# Review of a nanobody design against a Zhouia STAS/SEC14 protein

The starting design was a nanobody (VHH) set against a STAS/SEC14 domain-containing protein from Zhouia, possibly just one domain of it. All structures and binding outcomes here were predicted by computation, and none was measured.

Target sequence: MNEKYKYYYDPNTRILYRAHYGNISIEDIFESWNLAIKNNLIPKDVNGFILDYRDANLNVNLADHKKIIAYFDTREDQFGGKKFAVLVDTPKNTVVPFVIEHTPKHYILKTFTTEEAAIDWMLNNEYP

Starting nanobody: QVQLVESGGGSVQPGESLRLSCQASGRPVSDLVVAWYRQAPGKQRELVARITTLGNTDYGDSAWGRFTISRDNTRNTVYLQMTSLNVEDTAVYYCNGFYPKIRLNLEGNDYWGRGTQVTVSS

A model of the two together, with the target as the first chain:
């Protein structure tokens, strides 16, 4: 039933990974995150999120990017101030996440092509 | 199959230094996010230091300013240089490796060594 998503939580880094498969619509994004919240799949002490779309088709209209931002912005308890690394490796899958990356919002999002770069950014020590 | 073997532990007096080694086999150490954790008796395991595949480093609060993590790809080894040791640093030190190719997750991507004892006593 839930073949579109695979979750992995690393308690050592407190990064929640979610791999995506198949066609992912805007409705899929909202429904899947609603279910993740309802089912307590997001640890309270989560440090950040790595969202992997490289095995999926992100079927979202560019015009709808603000709806996606509003969804996460209105859920500050779960997402406010959190880092989202989005793994994309095709132009089609990159467009909407890249626009979101550069749009003002209450969380931090950046696109990457590799796990190594995403993890390095997620764990970046901004402190001396 | 990735294996991690710690060495360099031992007994020292306060103020002295030790260098721990974590030698990887089965995969280049440059492919791993490598971390040192420690666990003292009766305490929870805590992060000491971490180095990413791209060389970014991070330190736990207790290690800040005294310990340095480094990687030697030619020896397939990650080091923890510990200086200004005190009795509160007494613990078993564990090497942890994480292979970050999560879409290839067959059995998990996390590897642990057996640990090496560090004892600081006067």
């Amino acid at each position: 039933m839930n073949e579109k998503y695979k979750y992995y939580y690393d308690p050592n880094t407190r990064i929640l990974y979610r791999a995506h498969y198949g066609n992912i619509s805007i409705e899929d994004i909202f429904e899947s995150w609603n279910l993740a919240i309802k089912n307590n799949l997001i640890p309270k002490d989560v440090n950040g999120f790595i969202l992997d779309y490289r095995d999926a088709n992100l079927n979202v209209n560019l015009a709808d990017h603000k709806k996606i931002i509003a969804y996460f912005d209105t859920r500050e308890d779960q997402f406010g101030g959190k880092k989202f690394a989005v793994l994309v490796d095709t132009p089609k899958n990159t467009v909407v996440p890249f626009v979101i990356e550069h749009t003002p919002k209450h969380y931090i999002l950046k696109t990457f092509t590799t796990e190594e770069a995403a993890i390095d950014w997620m764990l970046n020590n901004e402190y001396p | 199959q990735v294996q991690l073997v710690e060495s360099g532990g031992g007994s020292v007096q306060p103020g002295e230094s030790l260098r721990l080694s974590c030698q990887a086999s089965g995969r280049p150490v440059s492919d791993l996010v490598v971390a040192w954790y420690r666990q003292a008796p009766g305490k929870q395991r805590e992060l000491v230091a971490r180095i990413t595949t791209l060389g970014n480093t991070d330190y736990g609060d207790s290690a800040w300013g005294r310990f340095t993590i480094s990687r030697d790809n030619t020896r397939n080894t990650v080091y923890l240089q510990m200086t200004s040791l005190n009795v509160e640093d007494t613990a078993v030190y564990y090497c942890n490796g994480f292979y970050p190719k999560i879409r290839l997750n067959l059995e998990g991507n996390d590897y642990w060594g057996r640990g090496t004892q560090v004892t600081v006593s006067s």

Residues are numbered sequentially along each chain, without an antibody scheme. The nanobody's CDR2 lay along a target helix, with T52, L54 and N56 meeting target D120 and R50 resting on target L123. In CDR3, F98 and I102 packed on target strand residue Y17, K101 paired with target E115 and E116, and R103 paired with target D55. Framework residues Y37 and W112 leaned on target loop residue N12.

Each mutant was made from, and compared with, the best design so far, called the template. Edits always refer to the nanobody.

## 1. D58N and L104R

D58 in CDR2 grazed target N125, while L104 in CDR3 had no steady contact. The mutant scored far above the starting design and became the template. N58 hydrogen-bonded to the backbone of target L123, and R103 gained a salt bridge to target D89. R104 found no steady partner. Both edits added positive charge near an acidic surface, which may have helped, but neither can be credited separately.

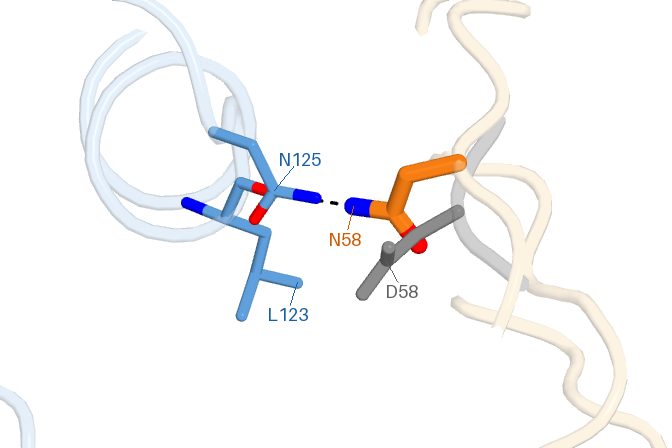
D58N beside target L123 and N125, with the old side chain gray, the new one orange and the target blue. Here and below, any dashes link polar atoms that lie close in one sampled model; a bond that most other predictions lack is treated as absent in the text.

## 2. R103P

R103 bridged to target D55 and D89 and packed on target R54 despite their like charges. The mutant was a far poorer predicted binder, and the template stayed. No reliable pose emerged. Proline cannot form those salt bridges, and its ring may also have distorted CDR3.

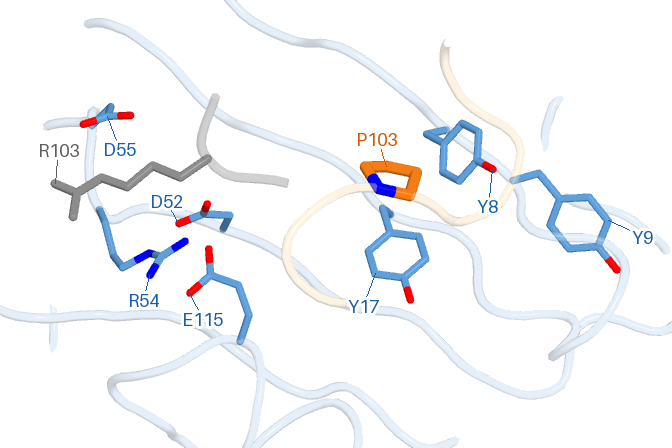
R103P laid onto the template's pose near target R54, D55 and E115.

## 3. T52I and N96Q

T52 hydrogen-bonded to and packed on target D120, while N96 brushed target N12. This mutant scored far below the template and was dropped. The pose shifted: I52 packed on target D120, L123 and N124, N56 lost target D120, and F98 lost target Y17. Removing a hydroxyl beside a carboxylate was a plausible cause, though Q96, still only brushing target N12, may have contributed.

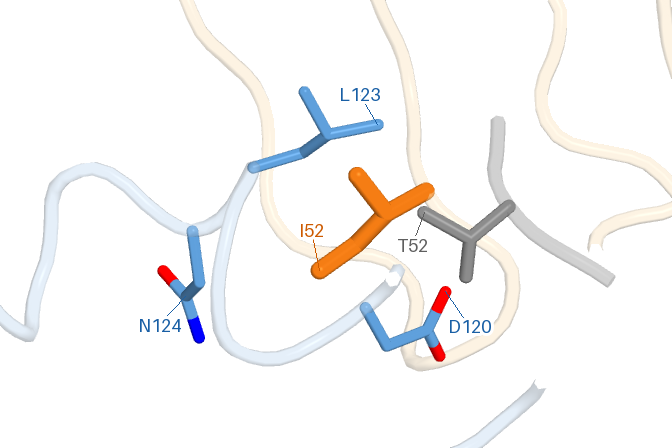
T52I with target D120, L123 and N124.

## 4. L106F and G108I

In CDR3, L106 packed on target K6 and Y8, and G108 made no lasting contact. The mutant was expected to be a stronger binder, so both edits entered the template. F106 extended its packing to target Y7 and A19, while I108 settled on target Y8 and Y17. The larger hydrophobic side chains probably covered these tyrosine-rich strands more fully.

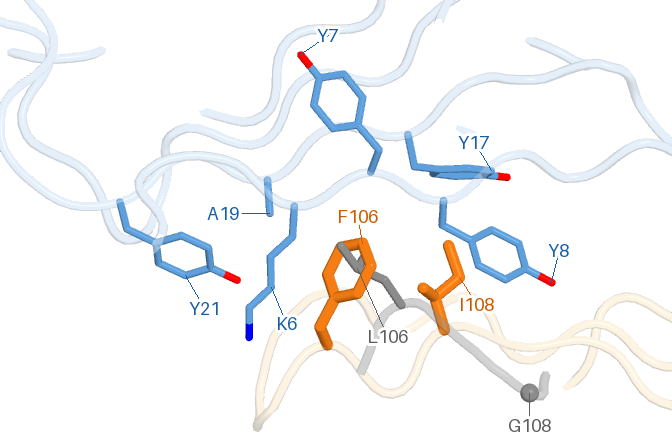
L106F and G108I against target K6, Y7, Y8, Y17 and A19.

## 5. F106I and I108G

F106 spanned target K6, Y7, Y8 and A19, and I108 rested on target Y8 and Y17. The mutant scored below the template and was set aside. I106 reached only target Y8, and G108 held nothing steadily. This supported the value of covering the strands, without showing which position mattered more.

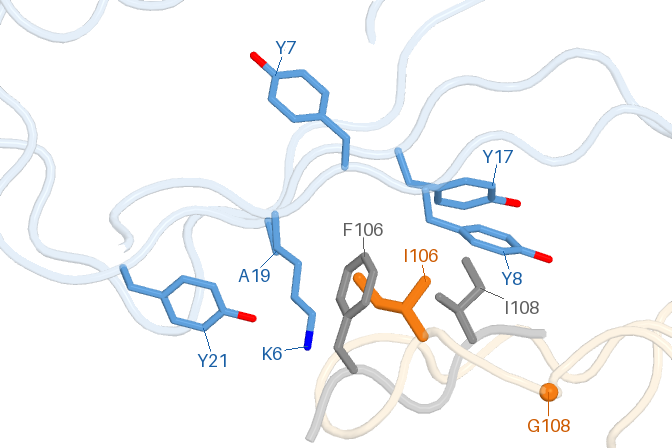
F106I and I108G against target K6, Y7, Y8, Y17 and A19.

## 6. T53P and P100D

T53 lightly touched target E116, and P100 packed on target I119. A far weaker binder was predicted, leaving the template unchanged. The mutant had no dependable pose. D100 would bring negative charge near target E115 and E116, and P53 could strain CDR2, so either might have been responsible.

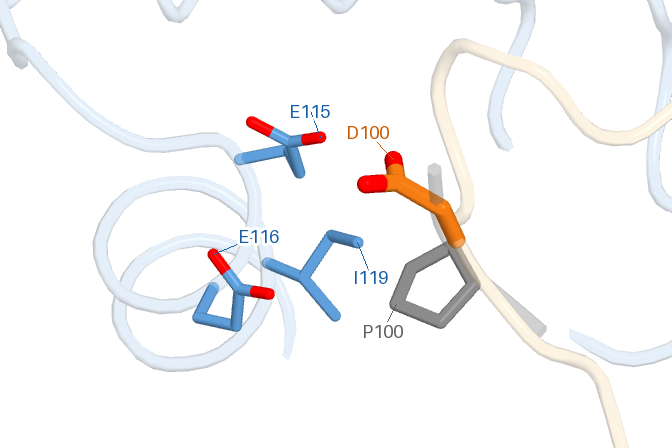
P100D near target E115, E116 and I119.

## 7. R103Y

Besides its salt bridges to target D55 and D89, R103 hydrogen-bonded to the backbone of target R54. The mutant scored far below the template and was discarded. Y103 only skimmed target A19 and Y21, while I102 lost target D52 and F106 lost target Y7. Together with R103P, this suggested that the acidic site needed a long, positive side chain, for which aromatic bulk was no substitute.

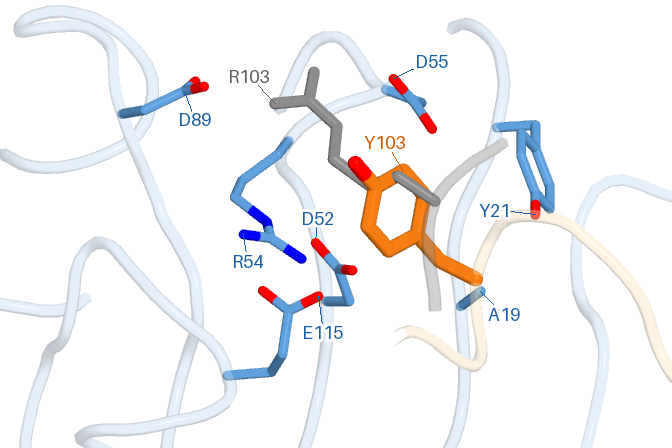
R103Y among target A19, Y21, R54, D55 and D89.

## 8. N58D and N109Y

N58 now only grazed target L123, N124, E126 and Y127, and N109 grazed target Y8. The result was a poorer predicted binder, and neither edit was kept. D58 hydrogen-bonded to target N125, Y109 had no steady contact, and F98 lost target Y8. That lost packing may have mattered, but the contacts gave no clear cause.

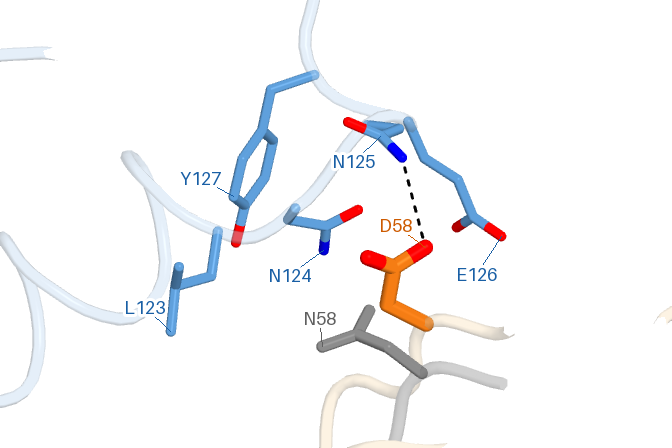
N58D beside target L123 through Y127.

## 9. R50Y and Y59R

In this template, R50 formed a salt bridge with target E126, and Y59 brushed target Y127. The mutant was expected to be a far weaker binder and was not adopted. Its pose was uncertain. Tyrosine would forfeit the salt bridge and might crowd the interface, although the effect of Y59R could not be separated.

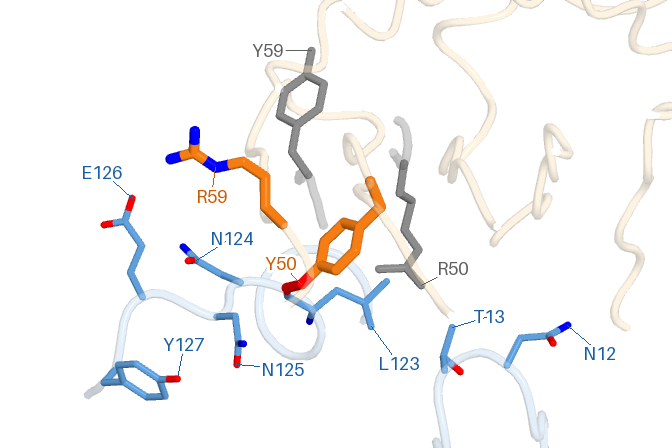
R50Y and Y59R near target N12, L123, E126 and Y127.

## 10. V33L and N109R

V33 in CDR1 barely reached target I119 and L123, and N109 made slight contact with target Y8. Scoring above the template, this mutant replaced it. L33 packed on target L123, and K101 formed a salt bridge with target E115, while R109 had no steady partner. Leucine's longer reach or arginine's charge could have explained the gain.

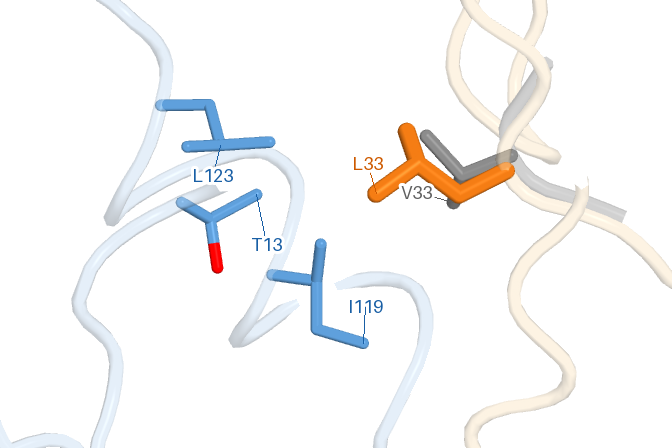
V33L near target T13, I119 and L123.

## 11. D110S

D110 in CDR3 sat close to another negative charge, target D10. The mutant was a better predicted binder and became the template. S110 only brushed target Y8 and N12. Elsewhere, R50 packed on target L123 as L33 eased off it, and T52 packed on target D120. Since serine added so little contact, relief of charge repulsion was the likely benefit.

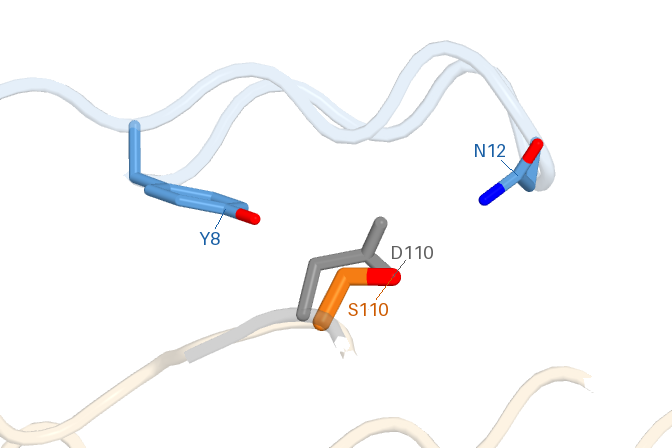
D110S beside target Y8 and N12.

## 12. L33R and F106Y

L33 lay loosely against target I119 and L123, while F106 packed on target K6, Y7, Y8 and A19. The mutant scored far below the template, which was retained. No trustworthy pose was found. Both edits put polar groups at hydrophobic contacts, and burying either the charge or the hydroxyl might have been costly.

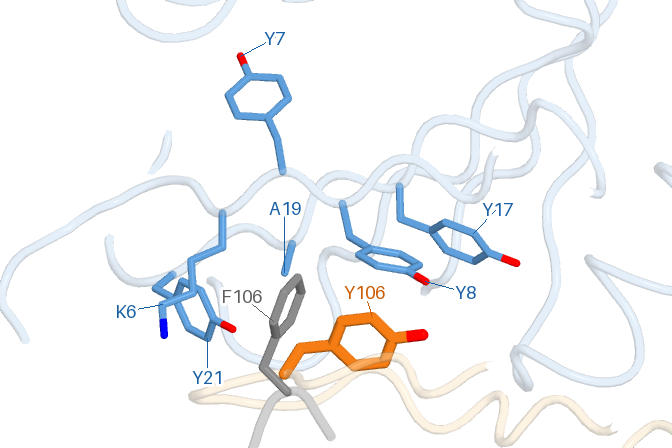
F106Y with target K6, Y7, Y8 and A19.

## 13. N58L and P100T

N58 grazed target L123, and P100 packed on target I119. The mutant scored about level with the template and did not displace it. L58 remained peripheral. T100 kept target I119, added target Y17 and hydrogen-bonded to target E115, but K101 lost both salt bridges. Gains and losses may have cancelled.

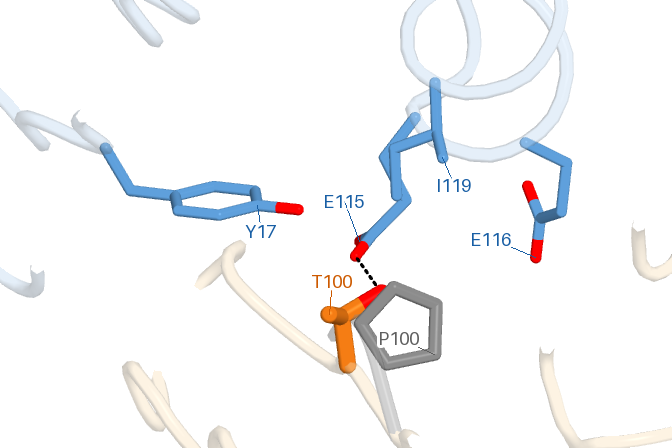
P100T among target Y17, E115, E116 and I119.

## 14. P100T and K101Y

P100 rested on target I119, and K101 bridged to target E115 and E116. Predicted binding was essentially unchanged, so the template stood. T100 again packed on target Y17 and hydrogen-bonded to target E115, while Y101 barely met that glutamate. The lysine's salt bridges appeared dispensable, at least with threonine next door.

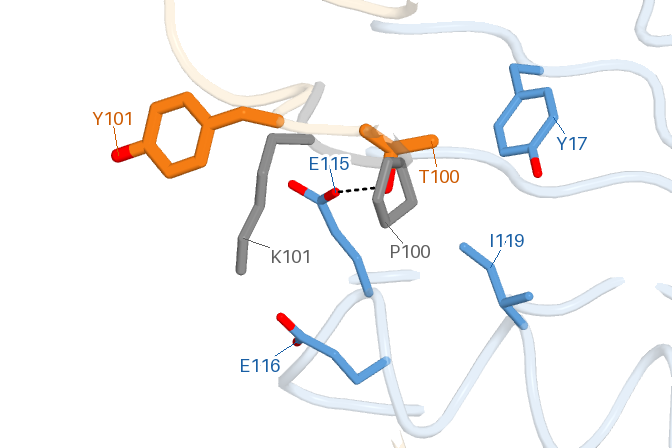
P100T and K101Y near target Y17, E115, E116 and I119.

## 15. T57Y and N58D

T57 had no steady contact, and N58 skimmed target L123. The mutant was a comparable predicted binder and was not carried forward. Y57 stayed clear of the target, and D58 only brushed target L123 and N125. Position 58 thus seemed tolerant here, which cautioned against crediting D58N alone for the gain in mutant 1.

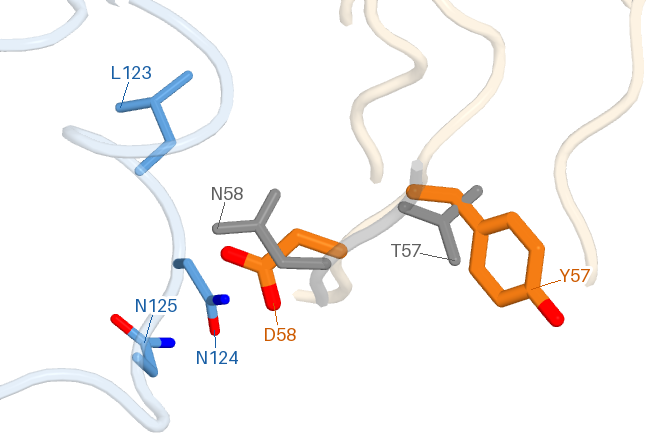
N58D and T57Y near target L123, N124 and N125.

## 16. L54F and R103V

L54 packed on target E116 and D120. R103 held target R54, D55 and D89 and made a backbone hydrogen bond to target E115. This was a far poorer predicted binder, and the template remained. F54 added packing on target A117, but V103 had no steady contact. Losing the arginine was the likeliest cause, given the single edits at that position.

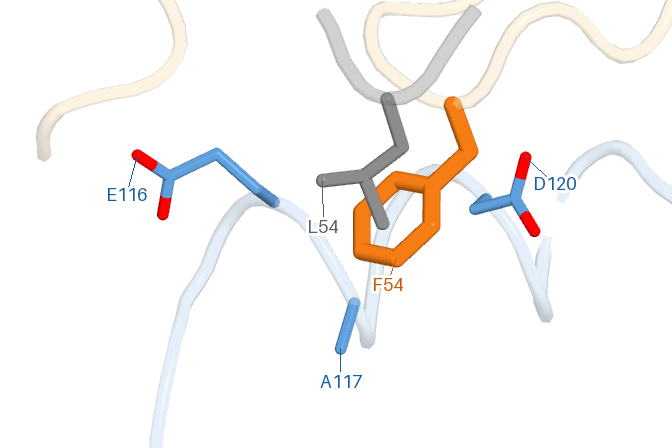
L54F against target E116, A117 and D120.

## 17. L54F and I102R

L54 lay on target E116 and D120, while I102 packed on target D52 and E115 and made a backbone hydrogen bond to the latter. The mutant scored below the template and was not kept. F54 again reached target A117. R102 bridged to target D52 and D55 but sat near the positive target R54, and R103 lost its bridge to target D55. The two arginines may have competed, though L54F was never tested alone.

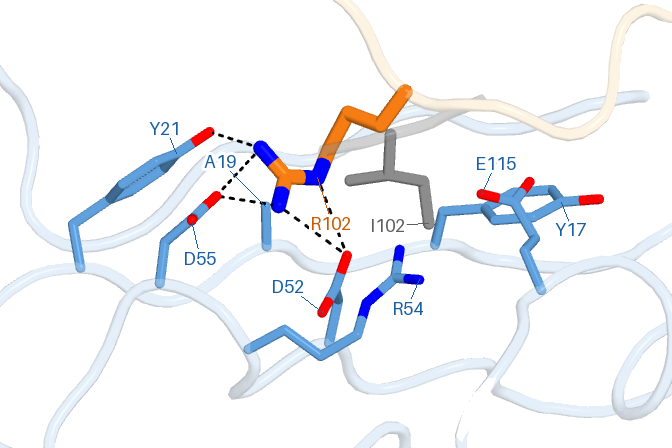
I102R among target A19, Y21, D52, R54 and D55.

## The final design

The best design was mutant 11, carrying V33L, D58N, L104R, L106F, G108I, N109R and D110S. It scored far above the start, and its interface was predicted with confidence.

Final nanobody: QVQLVESGGGSVQPGESLRLSCQASGRPVSDLLVAWYRQAPGKQRELVARITTLGNTNYGDSAWGRFTISRDNTRNTVYLQMTSLNVEDTAVYYCNGFYPKIRRNFEIRSYWGRGTQVTVSS

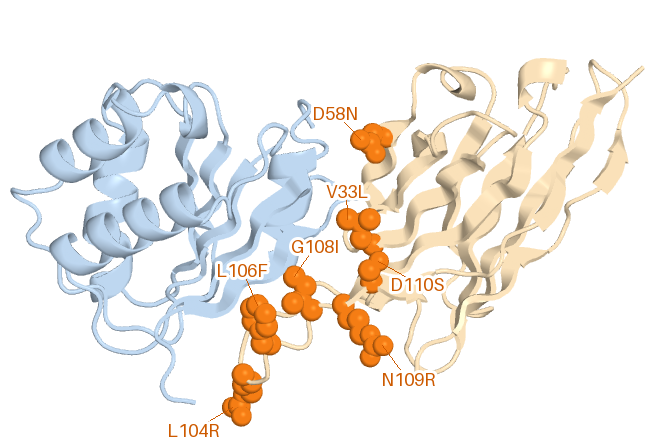
The final complex, with the target pale blue, the nanobody pale orange and the changed side chains as orange spheres.

## What this target wants

The predictions most clearly favored arginine at nanobody position 103, reaching target D55 and D89. They also favored hydrophobic cover from F98, F106 and I108 over the strands around target Y8 and Y17, and a small neutral residue at 110, near target D10. Along the helix, the best design kept polar T52 and N56 on target D120, R50 on target L123 and P100 on target I119. Nanobody positions 57, 58 and 101 looked more forgiving.

The predictions argued against replacing R103 or leaving negative charge beside target D10. Paired edits also cast doubt on isoleucine at 52, tyrosine at 50, aspartate at 100, a second arginine at 102, and polar groups at 33 or 106, though none of these was tested alone.